Antibody Fv variants against ribosomal protein bS20

The starting design was an antibody Fv modelled against a helix and neighbouring loops of small ribosomal subunit protein bS20 from Mesomycoplasma hyopneumoniae.

Target sequence: MANIKSKIKSITKMQKARARNNAIKSRVKTAIKKAKIAISTDASNKSDLIAKAHSEISKAKSKGVFHKNKANRKISRLNLFANTYTTPAQ

Starting design: VH: QVQLVQSGAEVKKPGASVKVSCKASGYTFTDYLINWVRQATGQGLEWMGWINTRNGVTGYAQKFQGRVTMTRNTSISTAYMELSSLRSEDTAVYYCARPLTLDGDMNFHYWGQGTTVTVSS VL: QSVLTQPPSVSAAPGQKVTISCSGSSSNIGDLDVSWYQQLPGTAPKLLIYDDNKRPSGIPDRFSGSKSGTSATLGITGLQTGDEADYYCGTVDMSVKLKVVFGGGTKLTVL

A model of the two together, with the target as the first chain:
């Protein structure tokens, strides 16, 4: 049976890991939101924001925050959202 | 320096139309959206819509759908807002506004001086 | 009626701190970035805060923004008589299609 000091140290490590993972998830969520706004308005820098969202999703995958299937799904859905928008003729 | 200069005050009768202009300078006009926001005397801000100045795509608030038309002329860096079938409740100051950022977000940093439109019998 | 709810007025003495709240929903403040505007009488609005808590160039750091859940807060410290104005929160709402929503405004009186 682990002593009380060892259990407290283990709980603190888990809390720090949760906080880091939540921060990474929050950055991904923000990047996806900004990309969707830029796509919806066909903003001048929409390609940069799409690339930023892809980068944040990929970083979350490489750090183990998302499984590769979840990361791939998020990228695919954002790309589909972007591809469904058509710029009308002037 | 960035500047948005609007056309002068208008007095209209109910049922008429008004077209307000917004001439931009000090930046690349086609890089940023132009939004239109109005404010009746003693009231809050009311968003009317945006226009993408590069391609002319618009998004209108539901309240104004069917009565508002937003256009632009890129050769003179000018955006336009036309509101038809005017009513007395359309009496307001009309502003054009440009976002601070290129991302299509609605963080309106630059504003025109406002155009007063009065609708009265 | 405003999609975003603000108190109609607040007041404080010079040198004090005041906060102005802005309550929304998960489809706007909860998910999307908040901006704050100052409007002096007879003038166009002025952007104070964007992206929830960032200041454009020229806005002093005594203006601050924060967000928790579906509520945003503008903080003003070191109140000056020149801060007497109307203050609006605004954000994008994407519940159906993209639209901009504003709060009803808060009149700040510096006594």
């Amino acid at each position: 049976m682990a002593n009380i000091k060892s259990k407290i140290k283990s709980i603190t490590k888990m809390q720090k890991a949760r906080a880091r993972n939540n921060a990474i998830k929050s950055r991904v969520k923000t990047a996806i939101k900004k990309a969707k706004i830029a796509i919806s308005t066909d903003a001048s820098n929409k390609s940069d924001l799409i690339a930023k969202a892809h980068s944040e999703i990929s970083k979350a995958k490489s750090k183990g925050v998302f499984h590769k299937n979840k990361a791939n799904r998020k990228i695919s859905r954002l790309n589909l959202f972007a591809n469904t928008y058509t710029t009308p003729a002037q | 320096q960035v500047q948005l200069v609007q056309s002068g005050a208008e007095v209209k009768k109910p049922g008429a139309s008004v077209k307000v202009s917004c001439k931009a300078s000090g930046y690349t006009f086609t890089d940023y959206l132009i939004n239109w926001v109005r404010q009746a005397t003693g009231q809050g801000l009311e968003w009317m819509g945006w226009i993408n100045t590069r391609n002319g795509v618009t998004g209108y608030a539901q309240k104004f759908q069917g009565r508002v038309t937003m256009t632009r002329n890129t050769s003179i860096s000018t955006a336009y807002m036309e509101l038809s079938s005017l009513r007395s409740e359309d009496t307001a100051v009309y502003y054009c506004a440009r976002p601070l950022t290129l991302d299509g977000d609605m963080n309106f940093h630059y504003w025109g001086q406002g155009t007063t439109v009065t609708v009265s019998s | 009626q405003s999609v975003l709810t603000q108190p109609p007025s607040v007041s404080a003495a010079p040198g004090q701190k005041v906060t102005i709240s802005c309550s929304g929903s998960s489809s706007n403040i909860g998910d999307l970035d908040v901006s704050w505007y100052q409007q002096l009488p007879g003038t166009a609005p002025k952007l104070l805060i964007y992206d929830d808590n960032k200041r454009p160039s020229g806005i002093p750091d005594r203006f601050s923004g924060s967000k928790s859940g579906t509520s945003a807060t503008l903080g003003i410290t070191g109140l000056q008589t020149g801060d007497e104005a109307d203050y609006y929160c605004g954000t994008v709402d994407m519940s159906v299609k993209l639209k901009v929503v504003f709060g009803g405004g808060t009149k700040l009186t510096v006594l």

Every structure and outcome here was computed, and none was measured in an assay. Numbering is sequential along each chain, not by an antibody scheme.

Heavy-chain L33 and W50 rested against target T41, while heavy-chain N52 and N55 hydrogen-bonded to the target's T41–D42 segment. Light-chain L32 and L98 lay along the helix, and light-chain aspartates formed salt bridges with target K29 and K34. This design was the first baseline, meaning the best design so far.

1. Heavy-chain V57->K + H109->G with light-chain L32->W + K97->R gave a large predicted improvement on the baseline. Heavy-chain K57 formed a salt bridge with target D42, where valine had touched target P88. Light-chain W32 covered target K33, K36 and I37, where leucine had reached only K33. Light-chain R97 grazed target Y85, and heavy-chain position 109 made no steady contact. No single mutation could be credited, and all four were carried forward.

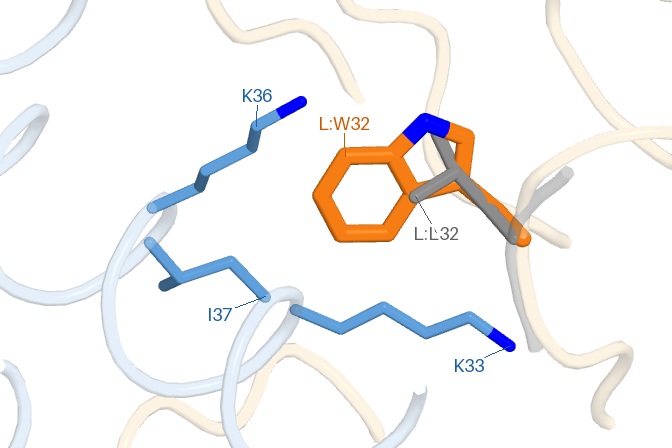
Light-chain L32->W beside target K33, K36 and I37, with the old side chain gray (laid onto the new pose), the new one orange and the target blue. These views use one predicted model apiece and draw its polar contacts as dashes; only those that persist from model to model count as bonds in the text.

2. The design with heavy-chain R54->H + T101->N and light-chain W32->Y + R97->K was predicted to underperform the baseline. Light-chain Y32 kept target K33 but lost K36 and I37, and heavy-chain H54 only brushed target S44, where arginine had packed. Contacts at the other two positions were unchanged. Reduced packing may have mattered, but the cause was not isolated.

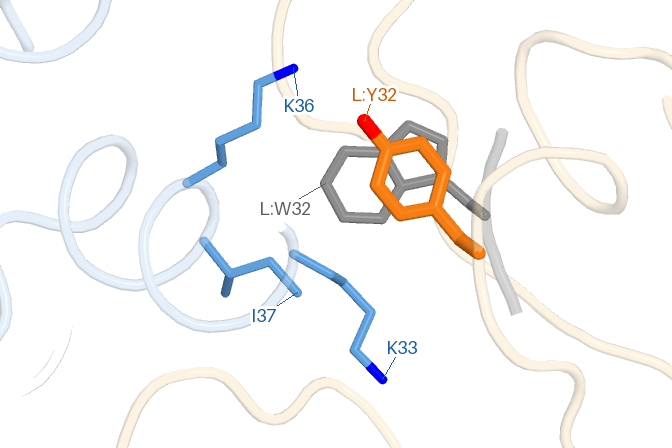
Light-chain W32->Y beside target K33, K36 and I37.

3. For heavy-chain K57->S, the computed verdict was inconsequential. Serine gave up the salt bridge to target D42, while heavy-chain G56 and T58 gained hydrogen bonds to target Q90. The bridge seemed dispensable, or at least replaceable. The baseline kept lysine.

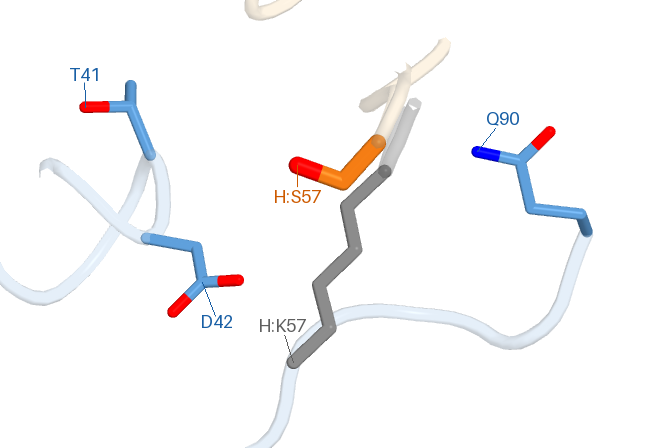
Heavy-chain K57->S beside target T41, D42 and Q90.

4. Heavy-chain L33->Y was followed by a large impairment of predicted binding. Tyrosine kept leucine's contact with target T41, added a hydrogen bond to it and reached target A43, but heavy-chain M106 lost target I37. The larger ring may have disturbed the surrounding fit, so added contacts were no guarantee of a gain.

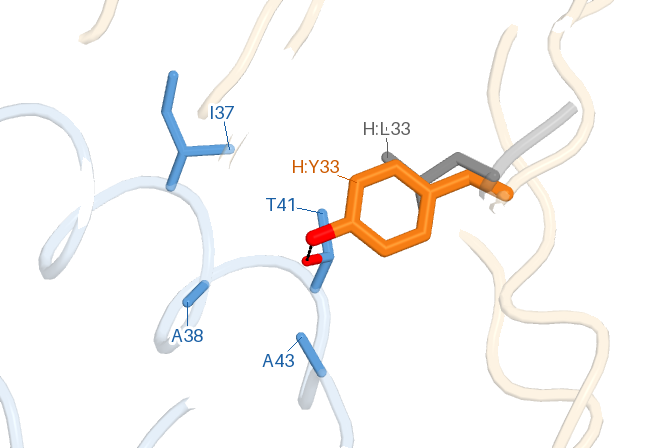
Heavy-chain L33->Y beside target I37, A38, T41 and A43.

5. Light-chain M94->V gave a predicted regression from the baseline. Methionine had lain against target K36, I37 and F81. Valine lost I37, as did heavy-chain M106. A short, branched side chain probably could not fill the space as flexible methionine had.

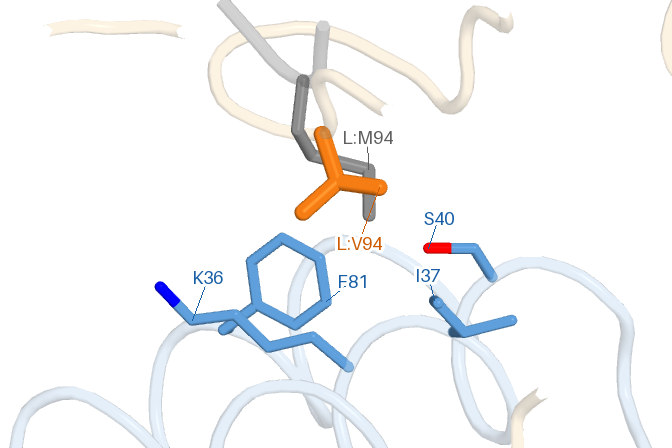
Light-chain M94->V beside target K36, I37, S40 and F81.

6. The design with light-chain L98->V was expected to underperform the baseline. Both side chains touched target S40, and no contact was lost elsewhere, so the contacts did not explain the drop.

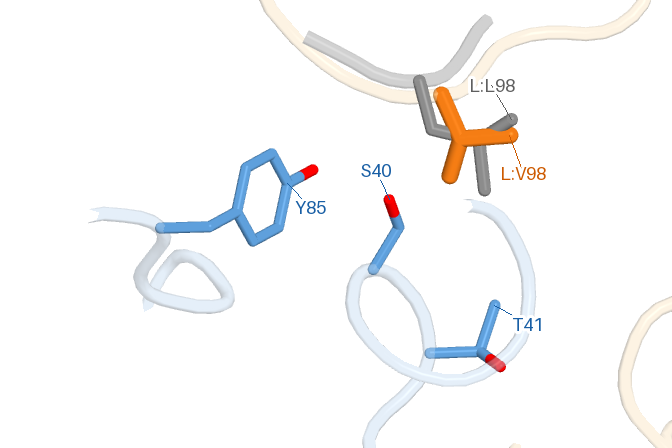
Light-chain L98->V beside target S40, T41 and Y85.

7. For heavy-chain W50->Y, the computed verdict was detrimental. Tyrosine stayed against target T41 and added a hydrogen bond to the target S40 backbone. However, light-chain L98 lost S40, and heavy-chain K57 lost its salt bridge with target D42. The broader indole probably suited this site better.

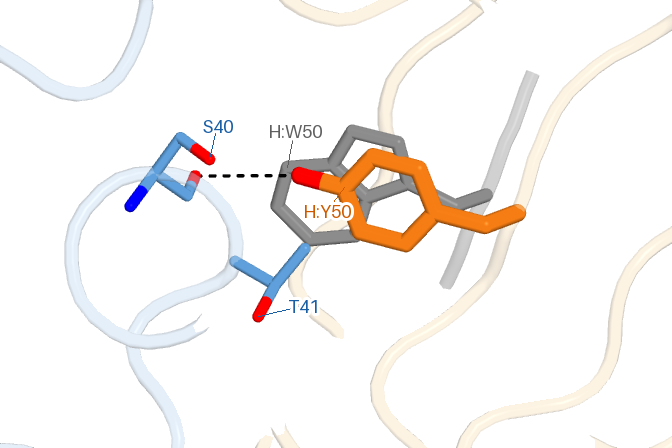
Heavy-chain W50->Y beside target S40 and T41.

8. Heavy-chain D103->I impaired predicted binding. Aspartate had lain against target K34, whereas isoleucine settled on target A38 and A43, and heavy-chain M106 lost target I37. A hydrophobic side chain may have been a poor substitute for a polar one near the lysine.

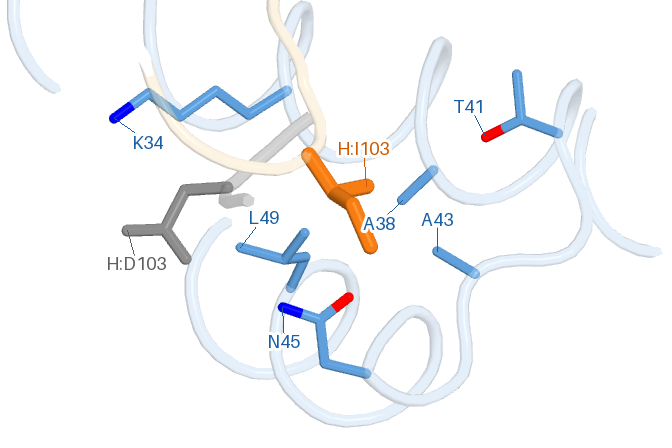
Heavy-chain D103->I beside target K34, A38, A43 and nearby residues.

9. Heavy-chain R54->D gave a predicted improvement on the baseline. Arginine had packed against target S44, which aspartate hardly reached, so the contacts offered no explanation. Reducing positive charge near a lysine-rich target might have helped. The mutation was carried forward.

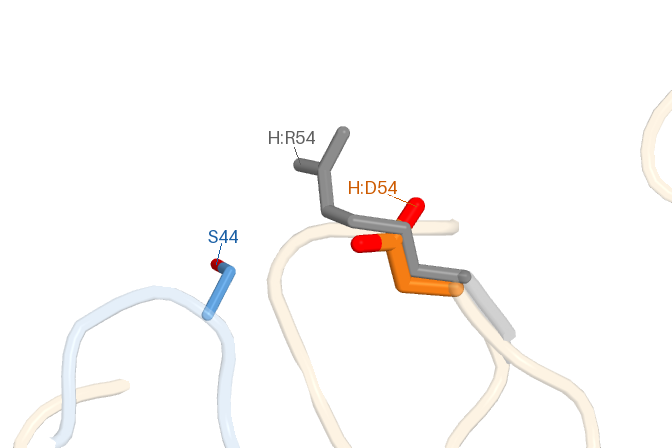
Heavy-chain R54->D beside target S44.

10. The design with light-chain D31->E matched the baseline in predicted binding. A glancing contact with target K33 became a hydrogen bond from the binder's backbone. That bond did not require the longer side chain, and the charge was unchanged. Aspartate stayed.

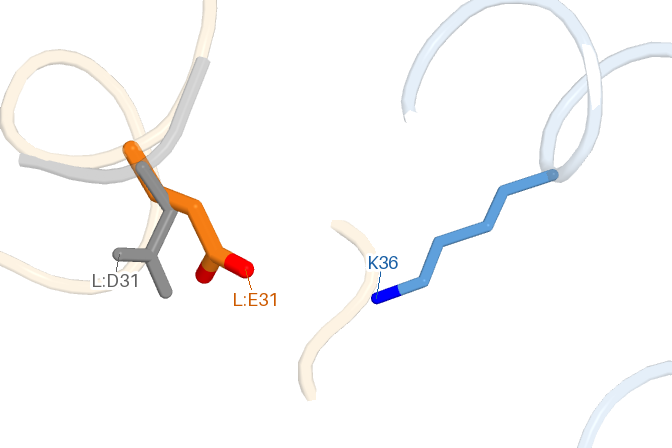
Light-chain D31->E beside target K36.

11. For heavy-chain D103->Q, the computed verdict was inconsequential. In this baseline, aspartate hydrogen-bonded to target N45 and touched target L49. Glutamine touched target A43 and hydrogen-bonded to target S44 and N45. Read alongside isoleucine, this suggested that polarity mattered more here than charge. The mutation was not kept.

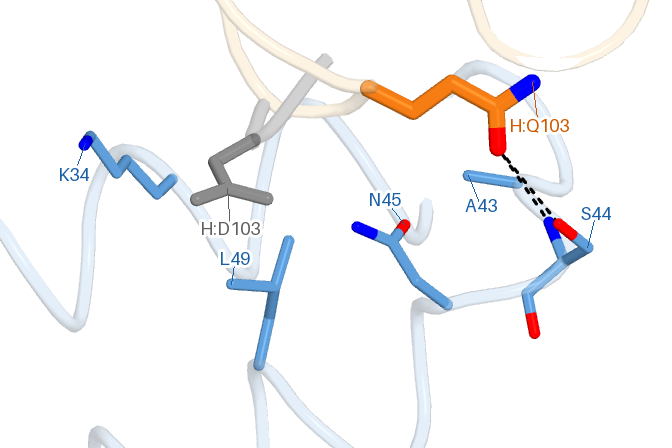
Heavy-chain D103->Q beside target K34, A43, S44, N45 and L49.

12. Heavy-chain L102->N brought a slight enhancement of predicted binding. Both residues hydrogen-bonded to target N45 through their backbone. The neighbouring heavy-chain D103, however, traded its own bond to N45 for a salt bridge with target K34, so the benefit may have been indirect. This design became the baseline.

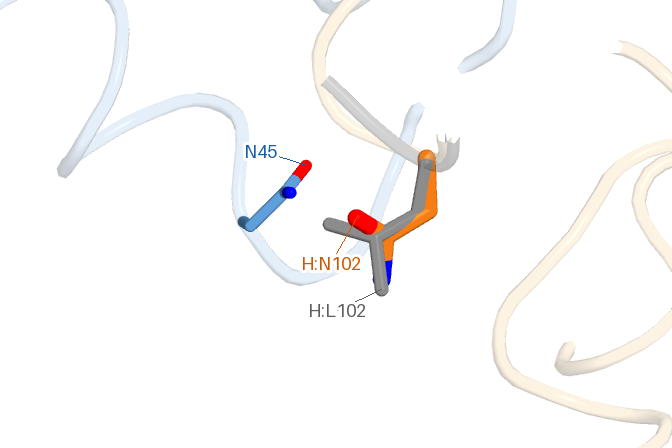
Heavy-chain L102->N beside target N45.

13. Heavy-chain N107->D + G109->H with light-chain D31->E + K99->S gave no predicted change from the baseline. Light-chain E31 formed a salt bridge with target K36, where aspartate had only grazed target K33. The other three positions had no steady target contact before or after. Exposed salt bridges often contribute little because water competes for the charges, though opposing effects could also have cancelled. None of these mutations was kept.

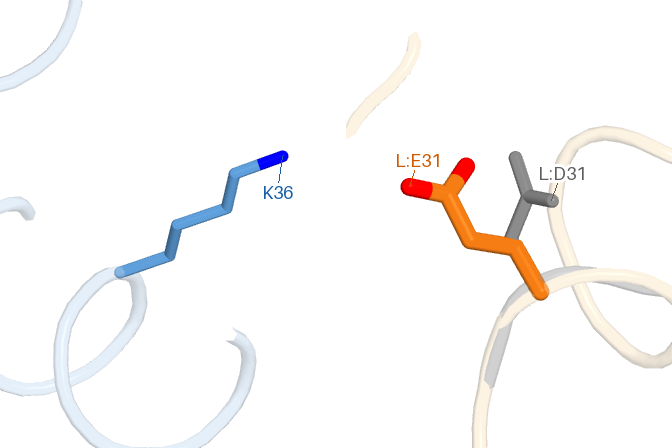
Light-chain D31->E beside target K36.

14. The design with heavy-chain W50->D was predicted to underperform the baseline slightly. Tryptophan had covered target T41 and T87, while aspartate scarcely met T41. Lost packing could account for the direction of the change, though not for its small size.

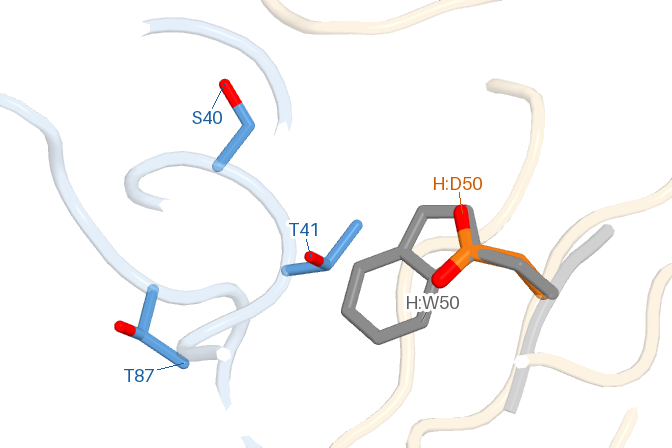
Heavy-chain W50->D beside target S40, T41 and T87.

15. For light-chain L98->W, the computed verdict was detrimental. Leucine had touched only target S40, whereas tryptophan hydrogen-bonded to it and spread onto target I37 and T41. Meanwhile, heavy-chain W50, D103 and M106 lost target T87, L49 and I37, respectively. With valine also unfavorable, leucine's intermediate size seemed to fit best.

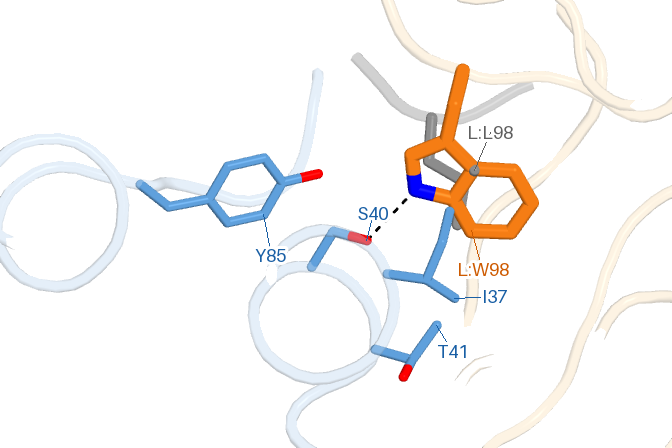
Light-chain L98->W beside target I37, S40, T41 and Y85.

16. Light-chain W32->Q had no net effect on predicted binding. Glutamine kept target K33 but lost K36 and I37, while heavy-chain G56 and K57 gained contacts with target Q90. The ring therefore seemed replaceable, a caution against attributing the outcomes of designs 1 and 2 to it alone. Tryptophan stayed.

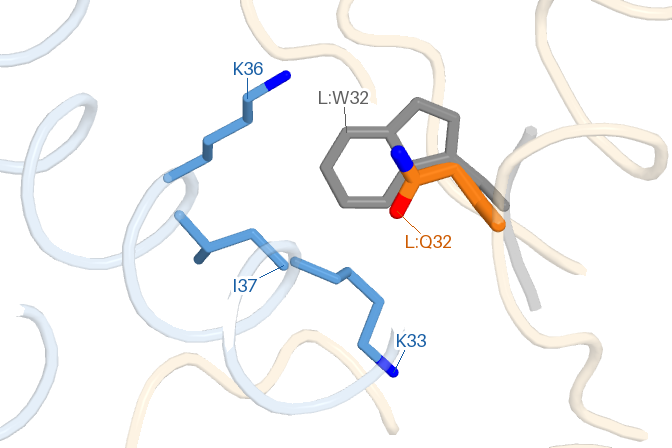
Light-chain W32->Q beside target K33, K36 and I37.

17. Heavy-chain N52->H gave a large predicted regression from the baseline. Asparagine had hydrogen-bonded to the backbone of target T41 and D42. Histidine kept only the D42 bond, and heavy-chain N55 lost its bonds to that residue. The bulkier ring probably disrupted a network that depended on precise spacing.

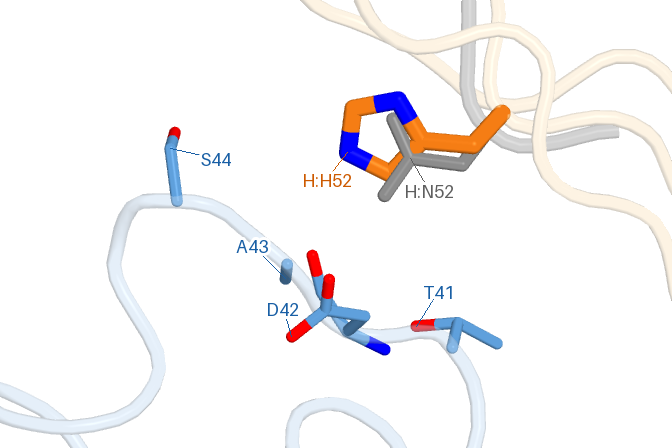
Heavy-chain N52->H beside target T41, D42, A43 and S44.

18. The design with heavy-chain W50->G was expected to underperform the baseline. Glycine lost tryptophan's packing against target T41 and T87, and heavy-chain K57 exchanged its salt bridge with target D42 for contacts with target T86 and P88. Removing the indole probably left this part of the interface poorly supported.

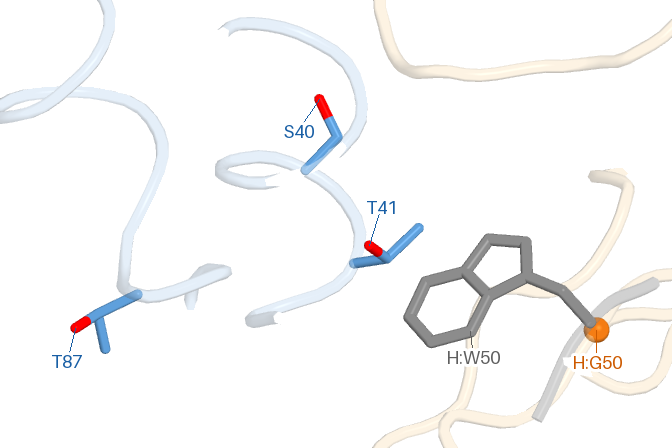
Heavy-chain W50->G beside target S40, T41 and T87.

Design 12 was the best overall, with a confidently modelled interface and far better predicted binding than the start. It carried heavy-chain R54->D + V57->K + L102->N + H109->G and light-chain L32->W + K97->R.

Final design: VH: QVQLVQSGAEVKKPGASVKVSCKASGYTFTDYLINWVRQATGQGLEWMGWINTDNGKTGYAQKFQGRVTMTRNTSISTAYMELSSLRSEDTAVYYCARPLTNDGDMNFGYWGQGTTVTVSS VL: QSVLTQPPSVSAAPGQKVTISCSGSSSNIGDWDVSWYQQLPGTAPKLLIYDDNKRPSGIPDRFSGSKSGTSATLGITGLQTGDEADYYCGTVDMSVRLKVVFGGGTKLTVL

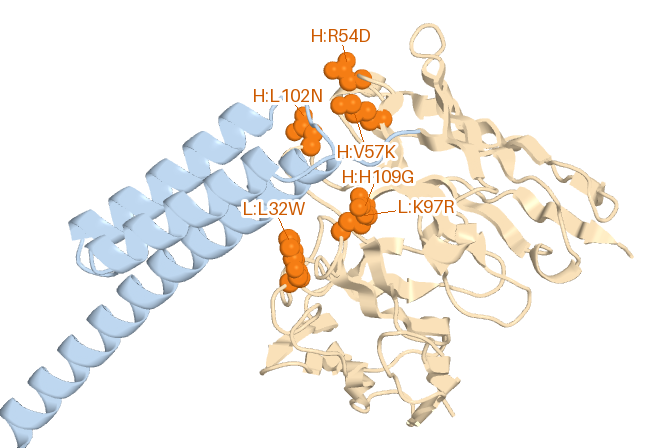
The whole final complex, with the target pale blue, the binder pale orange and side chains that differ from the start as orange spheres.

The predictions favored a close fit around target T41 and D42. Heavy-chain N52 and N55 supplied compact hydrogen-bonding amides, while heavy-chain L33 and W50 supplied a medium aliphatic side chain and a broad aromatic one. Along target K36, I37 and S40, the preferred residues were flexible light-chain M94 and medium-sized light-chain L98. Heavy-chain M106 often lost target I37 in poorer designs, but it also did so in a neutral one.

Around this core, the predictions favored aspartate over arginine at heavy-chain 54, a polar residue at heavy-chain 103 and, slightly, asparagine at heavy-chain 102. Heavy-chain 57 and light-chain 31 and 32 tolerated some polar alternatives. The predictions weighed most heavily against bulkier rings at heavy-chain 33 and 52. They also disfavored replacing heavy-chain W50, shortening light-chain M94, resizing light-chain L98 or making heavy-chain 103 hydrophobic, even when the new side chain made additional contacts.